# Redesigning a nanobody against UPF0102 protein E7335_08260

The target is UPF0102 protein E7335_08260, from Clostridia.

Target sequence: MNEHYRILTGENVAEEYLVSRGAKVLERNFRTRVGEIDLIVEMNGCIAFVEVKRRSTPRFGRPADAVTPAKRRKIILCAKQYIAMHHITSTRLRFDVVELTPGSINHIPGAFDATGMA

Starting nanobody, numbered sequentially along the chain: QVQLVESGGGLVQAEGSLRLSCLVSGDISSFLAMGWYRQAPGKQREFVARILIGNIIKYADSVRGRFTISKDNSKKTLYLQMGSLQPEDTAVYYCRLDDDDAYWGQGTQVTVSS

Predicted structure:
């Protein structure tokens, strides 16, 4: 990583945050025809598919509301393609959100799940 | 619009200490990151230390254990406490803030004599 003149984005900050808490980065900006995933990490024996959200004000409400149903569907489909490509069969999977608001960062593990998605 | 003013540089003997300050014209709690970079004559500007939102701190390997970055939001000031200074730490030190754009100060000279 070239840090001299690199402008830090919300995704870069979320990555550094998760790594400082023990995450191992597996993939950045994973793209398929059906969607994209901002960050894929391994932490605590689990693979987490991470969506990074940046907001101007703190949000209240349920963690699942951080990602729309349409966006969740795209992330889940994209994650299934990642899983198939890497022959992942026994590792626990999770969908996380990292929210950035002025002065704070909030990691929401398991913000939504793939229940009902086969 | 955002102005950053570094101070605290100067001439110091090897093994000495300096504390750099960076006064910011705006609220520093809203930036994604704030940090220090340095540039020695004839070299590229290099990363020294930064604080991310969430108070995650990162140091360059060359300064870890000798330098400490900190901030005081009420004073709108970012600090770099530099200890065990060596001649190779001689550089212009720049304050930087990040918020999808980068904002730089004008720099403060640190000169470490043997």
């Amino acid at each position: 990583m070239n840090e001299h003149y690199r402008i830090l984005t919300g995704e870069n900050v979320a990555e550094e945050y998760l790594v400082s808490r023990g995450a191992k980065v597996l993939e950045r900006n994973f793209r398929t025809r059906v969607g994209e995933i901002d960050l894929i990490v391994e932490m605590n024996g689990c693979i987490a598919f991470v969506e990074v959200k940046r907001r101007s004000t703190p949000r209240f409400g349920r963690p699942a509301d951080a990602v729309t149903p349409a966006k969740r569907r795209k992330i889940i489909l994209c994650a299934k393609q990642y899983i198939a490509m890497h022959h992942i069969t026994s590792t626990r999977l999770r969908f996380d959100v990292v929210e950035l608001t002025p002065g704070s960062i909030n990691h929401i593990p398991g913000a939504f799940d793939a229940t009902g998605m086969a | 619009q955002v102005q950053l003013v570094e101070s605290g540089g100067g001439l110091v003997q090897a093994e000495g200490s300096l504390r750099l300050s960076c006064l910011v014209s705006g609220d520093i709690s809203s930036f994604l990151a704030m940090g220090w970079y340095r540039q020695a004559p004839g070299k590229q500007r290099e990363f020294v230390a930064r604080i991310l939102i969430g108070n995650i701190i990162k140091y360059a390997d060359s300064v870890r254990g000798r330098f400490t970055i900190s901030k005081d939001n009420s004073k709108k000031t970012l600090y770099l406490q530099m200890g065990s200074l060596q001649p190779e730490d001689t550089a212009v030190y720049y304050c930087r803030l990040d918020d999808d754009d980068a904002y730089w100060g004008q720099g403060t000279q640190v000169t470490v004599s043997s």

Every structure and every change in binding described here is a computer prediction, not a lab measurement.

## Round 1: Asp101 to Glu

Changing Asp101 to Glu in the nanobody's CDR3 loop leaves computed binding about the same. Both side chains only graze the target's Ile7, so the extra length seems to offer little. Elsewhere, binder Ile53 picks up target Pro102, while binder Tyr37 loses target His4. The starting design remains the incumbent, our running best.

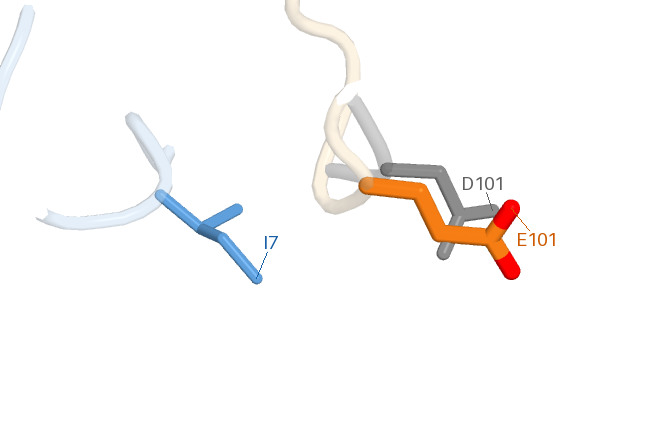
Asp101 to Glu beside Ile7, with the old side chain in gray, the new one in orange and the target's residues in blue. Only one of the repeated predictions is pictured each time, with dashes for its possible hydrogen bonds; only those that persist from model to model count as bonds in the text.

## Round 2: Ile53 to Gln

Ile53 to Gln, in CDR2, is predicted to diminish binding. The isoleucine rests against the target's Val13, Leu100, Ser104 and Ile105, a largely hydrophobic patch. Glutamine yields no reliable model of the complex, but a polar amide is plausibly a poor partner for those greasy side chains. Ile53 stays.

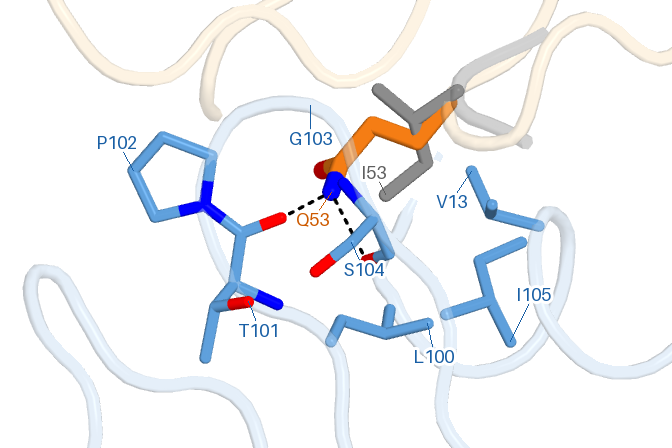
Ile53 to Gln, with target Val13 and Leu100 through Ile105.

## Round 3: Ile53 to Phe

With Ile53 to Phe, predicted affinity decreases sharply. The complex cannot be modelled with confidence, so nothing is known of the ring's contacts. Phenylalanine is hydrophobic too, which suggests that shape matters: a broad, rigid ring may not fit where isoleucine meets the target's Val13 and Leu100. The incumbent stands.

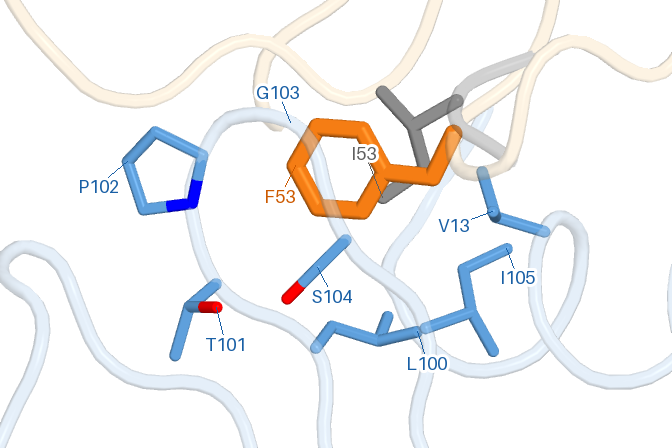
Ile53 to Phe, shown against target Val13, Leu100 and Ile105.

## Round 4: Asp100 to Trp

The design carrying Asp100 to Trp in CDR3 ranks worse. The aspartate forms a salt bridge with the target's Arg54, whereas the tryptophan version has no dependable placement. Losing the charge pair, adding bulk, or both could be responsible. The substitution is dropped.

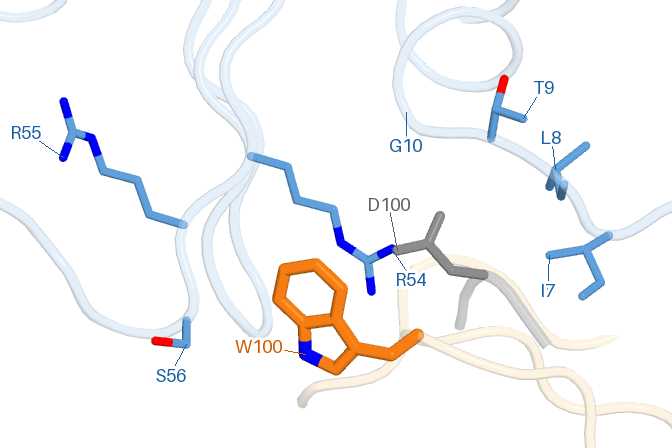
Asp100 to Trp, with target Ile7 through Gly10 and Arg54 through Ser56.

## Round 5: Ile53 to Leu

Ile53 to Leu is predicted to boost binding. Leucine keeps the contacts with the target's Leu100, Ser104 and Ile105, and trades Val13 for Gly103. It has the same size and greasiness as isoleucine but branches one carbon farther from the backbone, which may seat it better against this strand and loop. The Leu53 design becomes the incumbent.

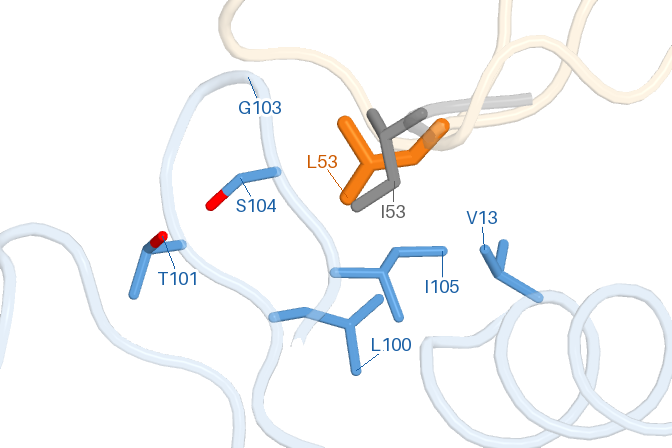
Ile53 to Leu among target residues including Val13, Leu100, Gly103 and Ile105.

## Round 6: Asp98 to Glu

Computed binding goes down with Asp98 to Glu in CDR3. Glutamate still lies against the target's Leu8 and even adds a hydrogen bond to its backbone. However, binder Tyr37 and Arg50 lose their hydrogen bonds to target His4, and binder Phe47 no longer packs against it. The longer side chain may buy its new bond at the expense of that neighboring site. Asp98 is retained.

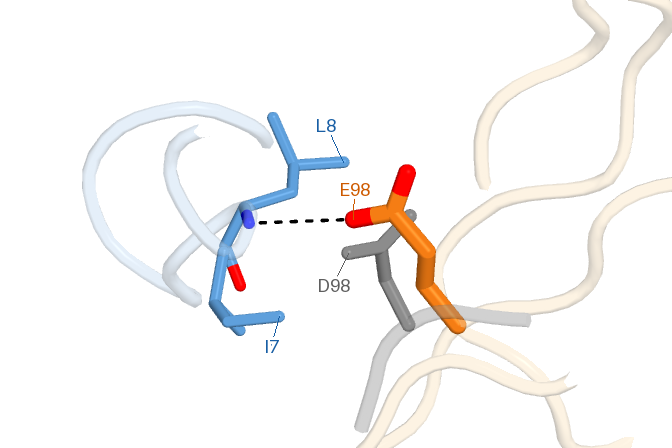
Asp98 to Glu next to target Ile7 and Leu8.

## Round 7: Ser29 to Asp

Ser29 to Asp, in CDR1, makes no real difference to predicted affinity. The serine's backbone hydrogen-bonds to the backbone of target Gly103, while aspartate merely brushes target Pro102. Since the bond disappears at no clear cost, it is probably dispensable. The incumbent keeps Ser29.

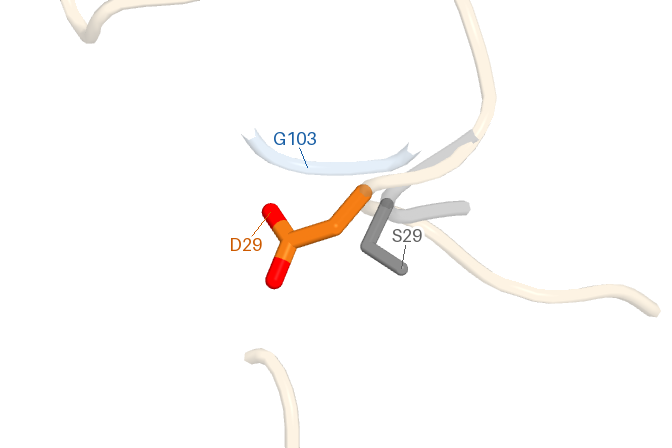
Ser29 to Asp, shown with target Gly103.

## Round 8: Leu53 to Tyr

After Leu53 to Tyr, the nanobody is predicted to bind far more weakly. Leucine's packing against the target's Leu100, Gly103, Ser104 and Ile105 gives way to a complex too uncertain to interpret. Together with the phenylalanine result, this suggests that the patch has no room for an aromatic ring. Leu53 remains.

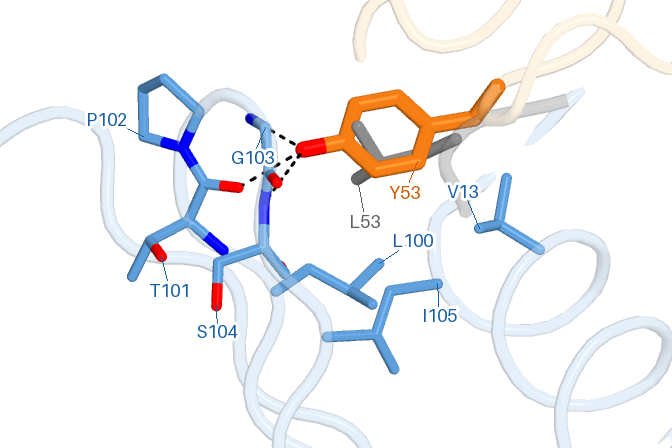
Leu53 to Tyr, with target Val13 and the stretch from Leu100 to Ile105.

## Round 9: Ala33 to Gln

Ala33 to Gln in CDR1 ranks much worse. Alanine makes only glancing contact with the target's Leu8, and no trustworthy arrangement emerges for glutamine. Light contact need not mean spare room: alanine may suit this spot because it is small enough to let the surfaces meet. The incumbent is unchanged.

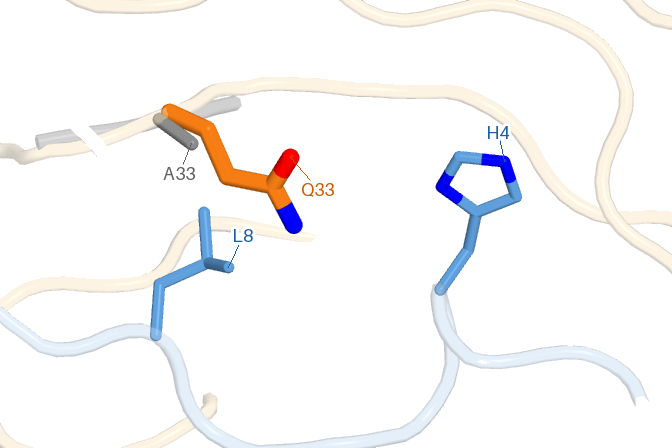
Ala33 to Gln near target His4 and Leu8.

## Round 10: Leu32 to Asp

Predicted affinity falls steeply with Leu32 to Asp. This CDR1 leucine lies against the target's Thr9, Gly10, Val13 and Arg54, and the aspartate variant cannot be placed reliably. An acid near arginine might look attractive, but it likely sacrifices hydrophobic packing and puts a charge where water is hard to reach. Leu32 stays.

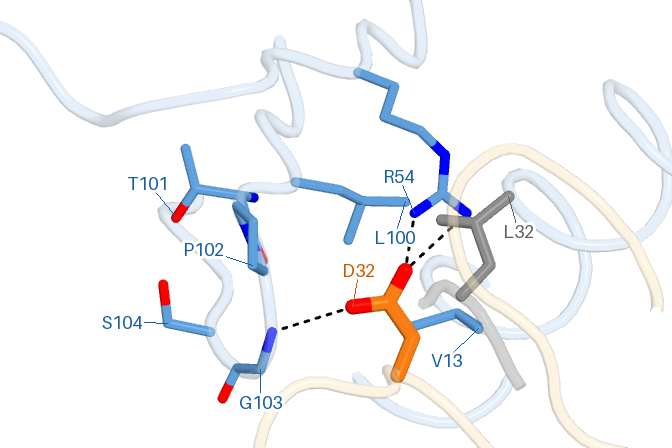
Leu32 to Asp, with target Val13, Arg54 and Leu100 through Ser104.

## Round 11: Ser29 to Lys

Ser29 to Lys is predicted to weaken binding. The backbone bond to target Gly103 is gone, and lysine lies against target Arg54, bringing positive charges together. Binder Arg50 also loses its hold on target His4, despite new contacts from binder Ser30 to target Arg54 and from binder Arg45 and Arg96 to target Tyr5. Aspartate gave up the same backbone bond harmlessly, so repulsion and the shifted interface are likelier causes. Lysine is set aside.

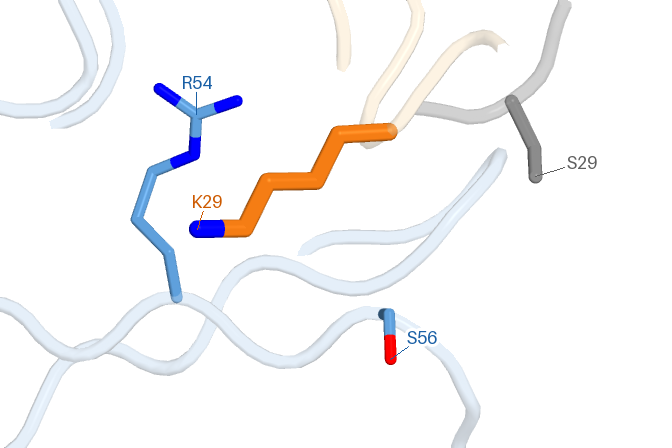
Ser29 to Lys by target Arg54 and Ser56, with the old binder overlaid on the new pose.

## Round 12: Gly54 to Leu

Computed binding goes down a long way with Gly54 to Leu in CDR2. The binder's glycine just skims target Ile105, and leucine produces no credible bound structure. Glycine needs little space and permits backbone angles that other residues resist, and either property could matter right beside binder Leu53. Gly54 is kept.

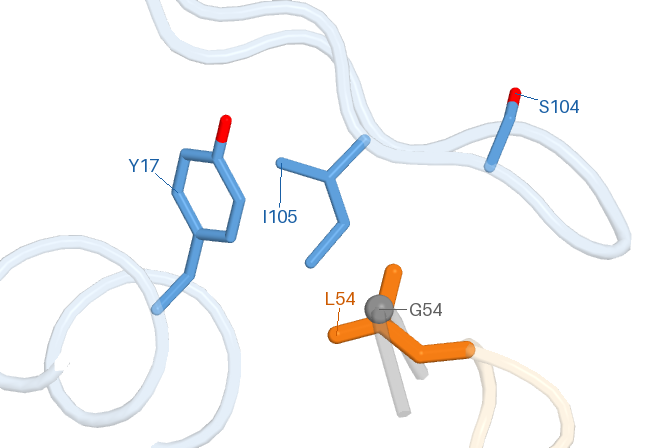
Gly54 to Leu, with target Tyr17, Ser104 and Ile105.

## Round 13: Asp99 to Gln

With Asp99 to Gln in CDR3, the nanobody is predicted to bind more tightly. A salt bridge to target Arg54 is replaced by a backbone hydrogen bond with the same residue, and binder Leu32 gains target Leu8. Meanwhile, binder Ser29 loses its bond to target Gly103, and binder Tyr37 and Trp104 slip off target Tyr5.

These mixed changes do not clearly explain the gain, though exposed salt bridges often contribute little because water competes for both charges. Gln99 joins Leu53 in the new incumbent.

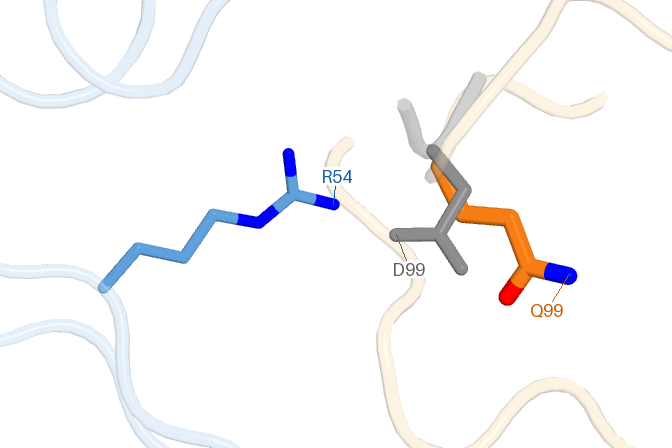
Asp99 to Gln beside target Arg54.

## Round 14: Ser30 to Asn

Ser30 to Asn in CDR1 ranks about level with the incumbent. Either residue makes a backbone hydrogen bond with the target's Arg54, so swapping one small polar side chain for another appears to matter little. Ser30 stays.

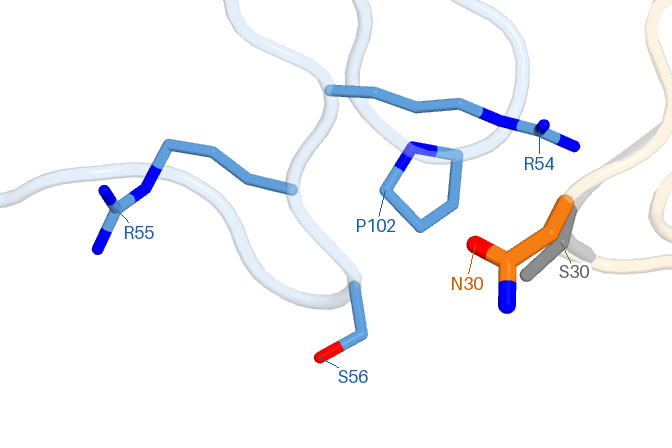
Ser30 to Asn, with target Arg54, Arg55, Ser56 and Pro102.

## Round 15: Gly54 to Pro

Gly54 to Pro is predicted to diminish binding severely. Proline packs against the target's Tyr17 and Ile105, where glycine hardly made contact, but neighboring binder Leu53 loses target Leu100 and Ser104. As leucine also fares badly here, the loop probably needs glycine's small size or flexibility to seat Leu53. The substitution is discarded.

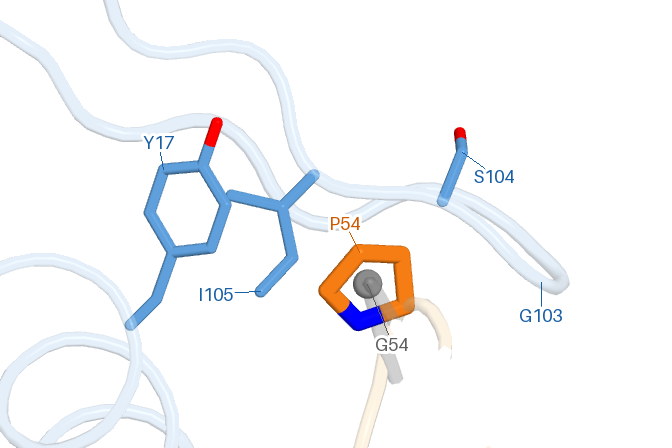
Gly54 to Pro near target Tyr17 and Gly103 through Ile105.

## Round 16: Asp101 to Asn

Computed binding holds roughly steady with Asp101 to Asn. Asparagine, like aspartate, only brushes target Ile7, and binder Ser29 gains a contact with target Pro102. Neither lengthening this side chain nor removing its charge has a clear effect, as expected at the fringe of an interface. The incumbent keeps Asp101.

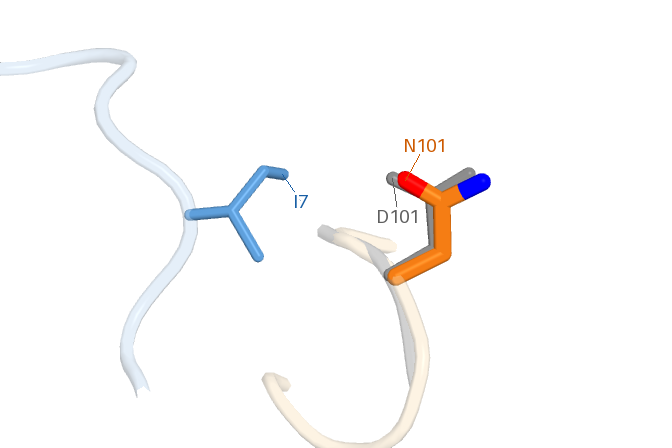
Asp101 to Asn alongside target Ile7.

## Round 17: Ile56 to Val

Predicted affinity increases with Ile56 to Val in CDR2. Isoleucine touches the target's Tyr17 and Ser20, whereas the shorter valine touches only Ser20. Farther away, binder Tyr37 and Trp104 regain target Tyr5, and binder Ser29 meets target Pro102. Trimming a carbon may let the whole nanobody settle more comfortably. Val56 is carried forward.

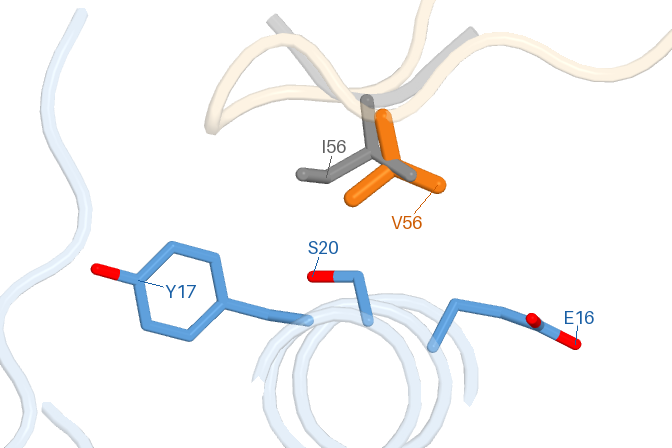
Ile56 to Val, with target Glu16, Tyr17 and Ser20.

## The resulting design

The best design overall combines Ile53 to Leu, Ile56 to Val and Asp99 to Gln. It ranks far better than the starting nanobody, and its interface is predicted with confidence.

Final sequence: QVQLVESGGGLVQAEGSLRLSCLVSGDISSFLAMGWYRQAPGKQREFVARILLGNVIKYADSVRGRFTISKDNSKKTLYLQMGSLQPEDTAVYYCRLDQDDAYWGQGTQVTVSS

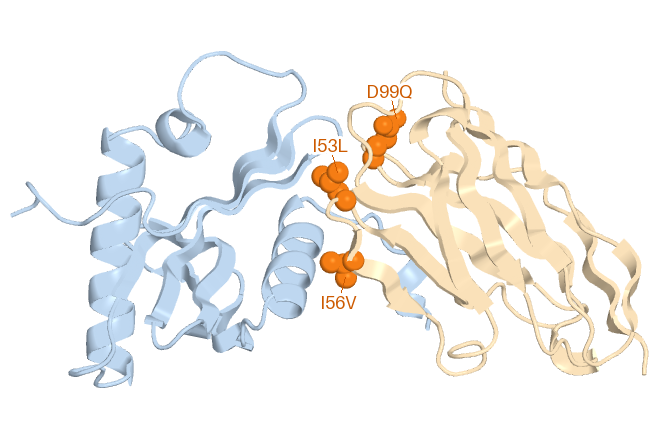
The whole final complex, with the target in pale blue, the binder in pale orange and the side chains that differ from the start as orange spheres.

## What this target wants from a binder

The predictions favor medium-sized aliphatic side chains at binder positions 32 and 53. Leu32 covers the target's Leu8, Thr9, Gly10, Val13 and Arg54, while Leu53 sits against its Leu100 and Gly103 through Ile105. Aspartate at 32, and glutamine or aromatic rings at 53, are best avoided. Nearby, small residues do best: alanine at 33, glycine at 54, and valine over isoleucine at 56.

The target's N-terminal stretch is held largely by the nanobody framework. Binder Tyr37, Phe47 and CDR2's Arg50 meet target His4, while binder Tyr37, Arg45 and Trp104 meet target Tyr5, and binder Arg96 hydrogen-bonds to the backbone there. Along the target's helix, binder Leu52 packs against Glu16 and binder Lys58 pairs with its charge. None of these positions is varied, so their importance is inferred from the modelled contacts.

Around target Arg54, the predictions favor polar residues making backbone hydrogen bonds, namely binder Ser30 and Gln99, and disfavor lysine at 29 and tryptophan at 100. Position 101 tolerates similar polar residues, while position 98 prefers aspartate to glutamate. Above all, avoid a new local contact that comes at the cost of the hold on target His4 or the seating of binder Leu53.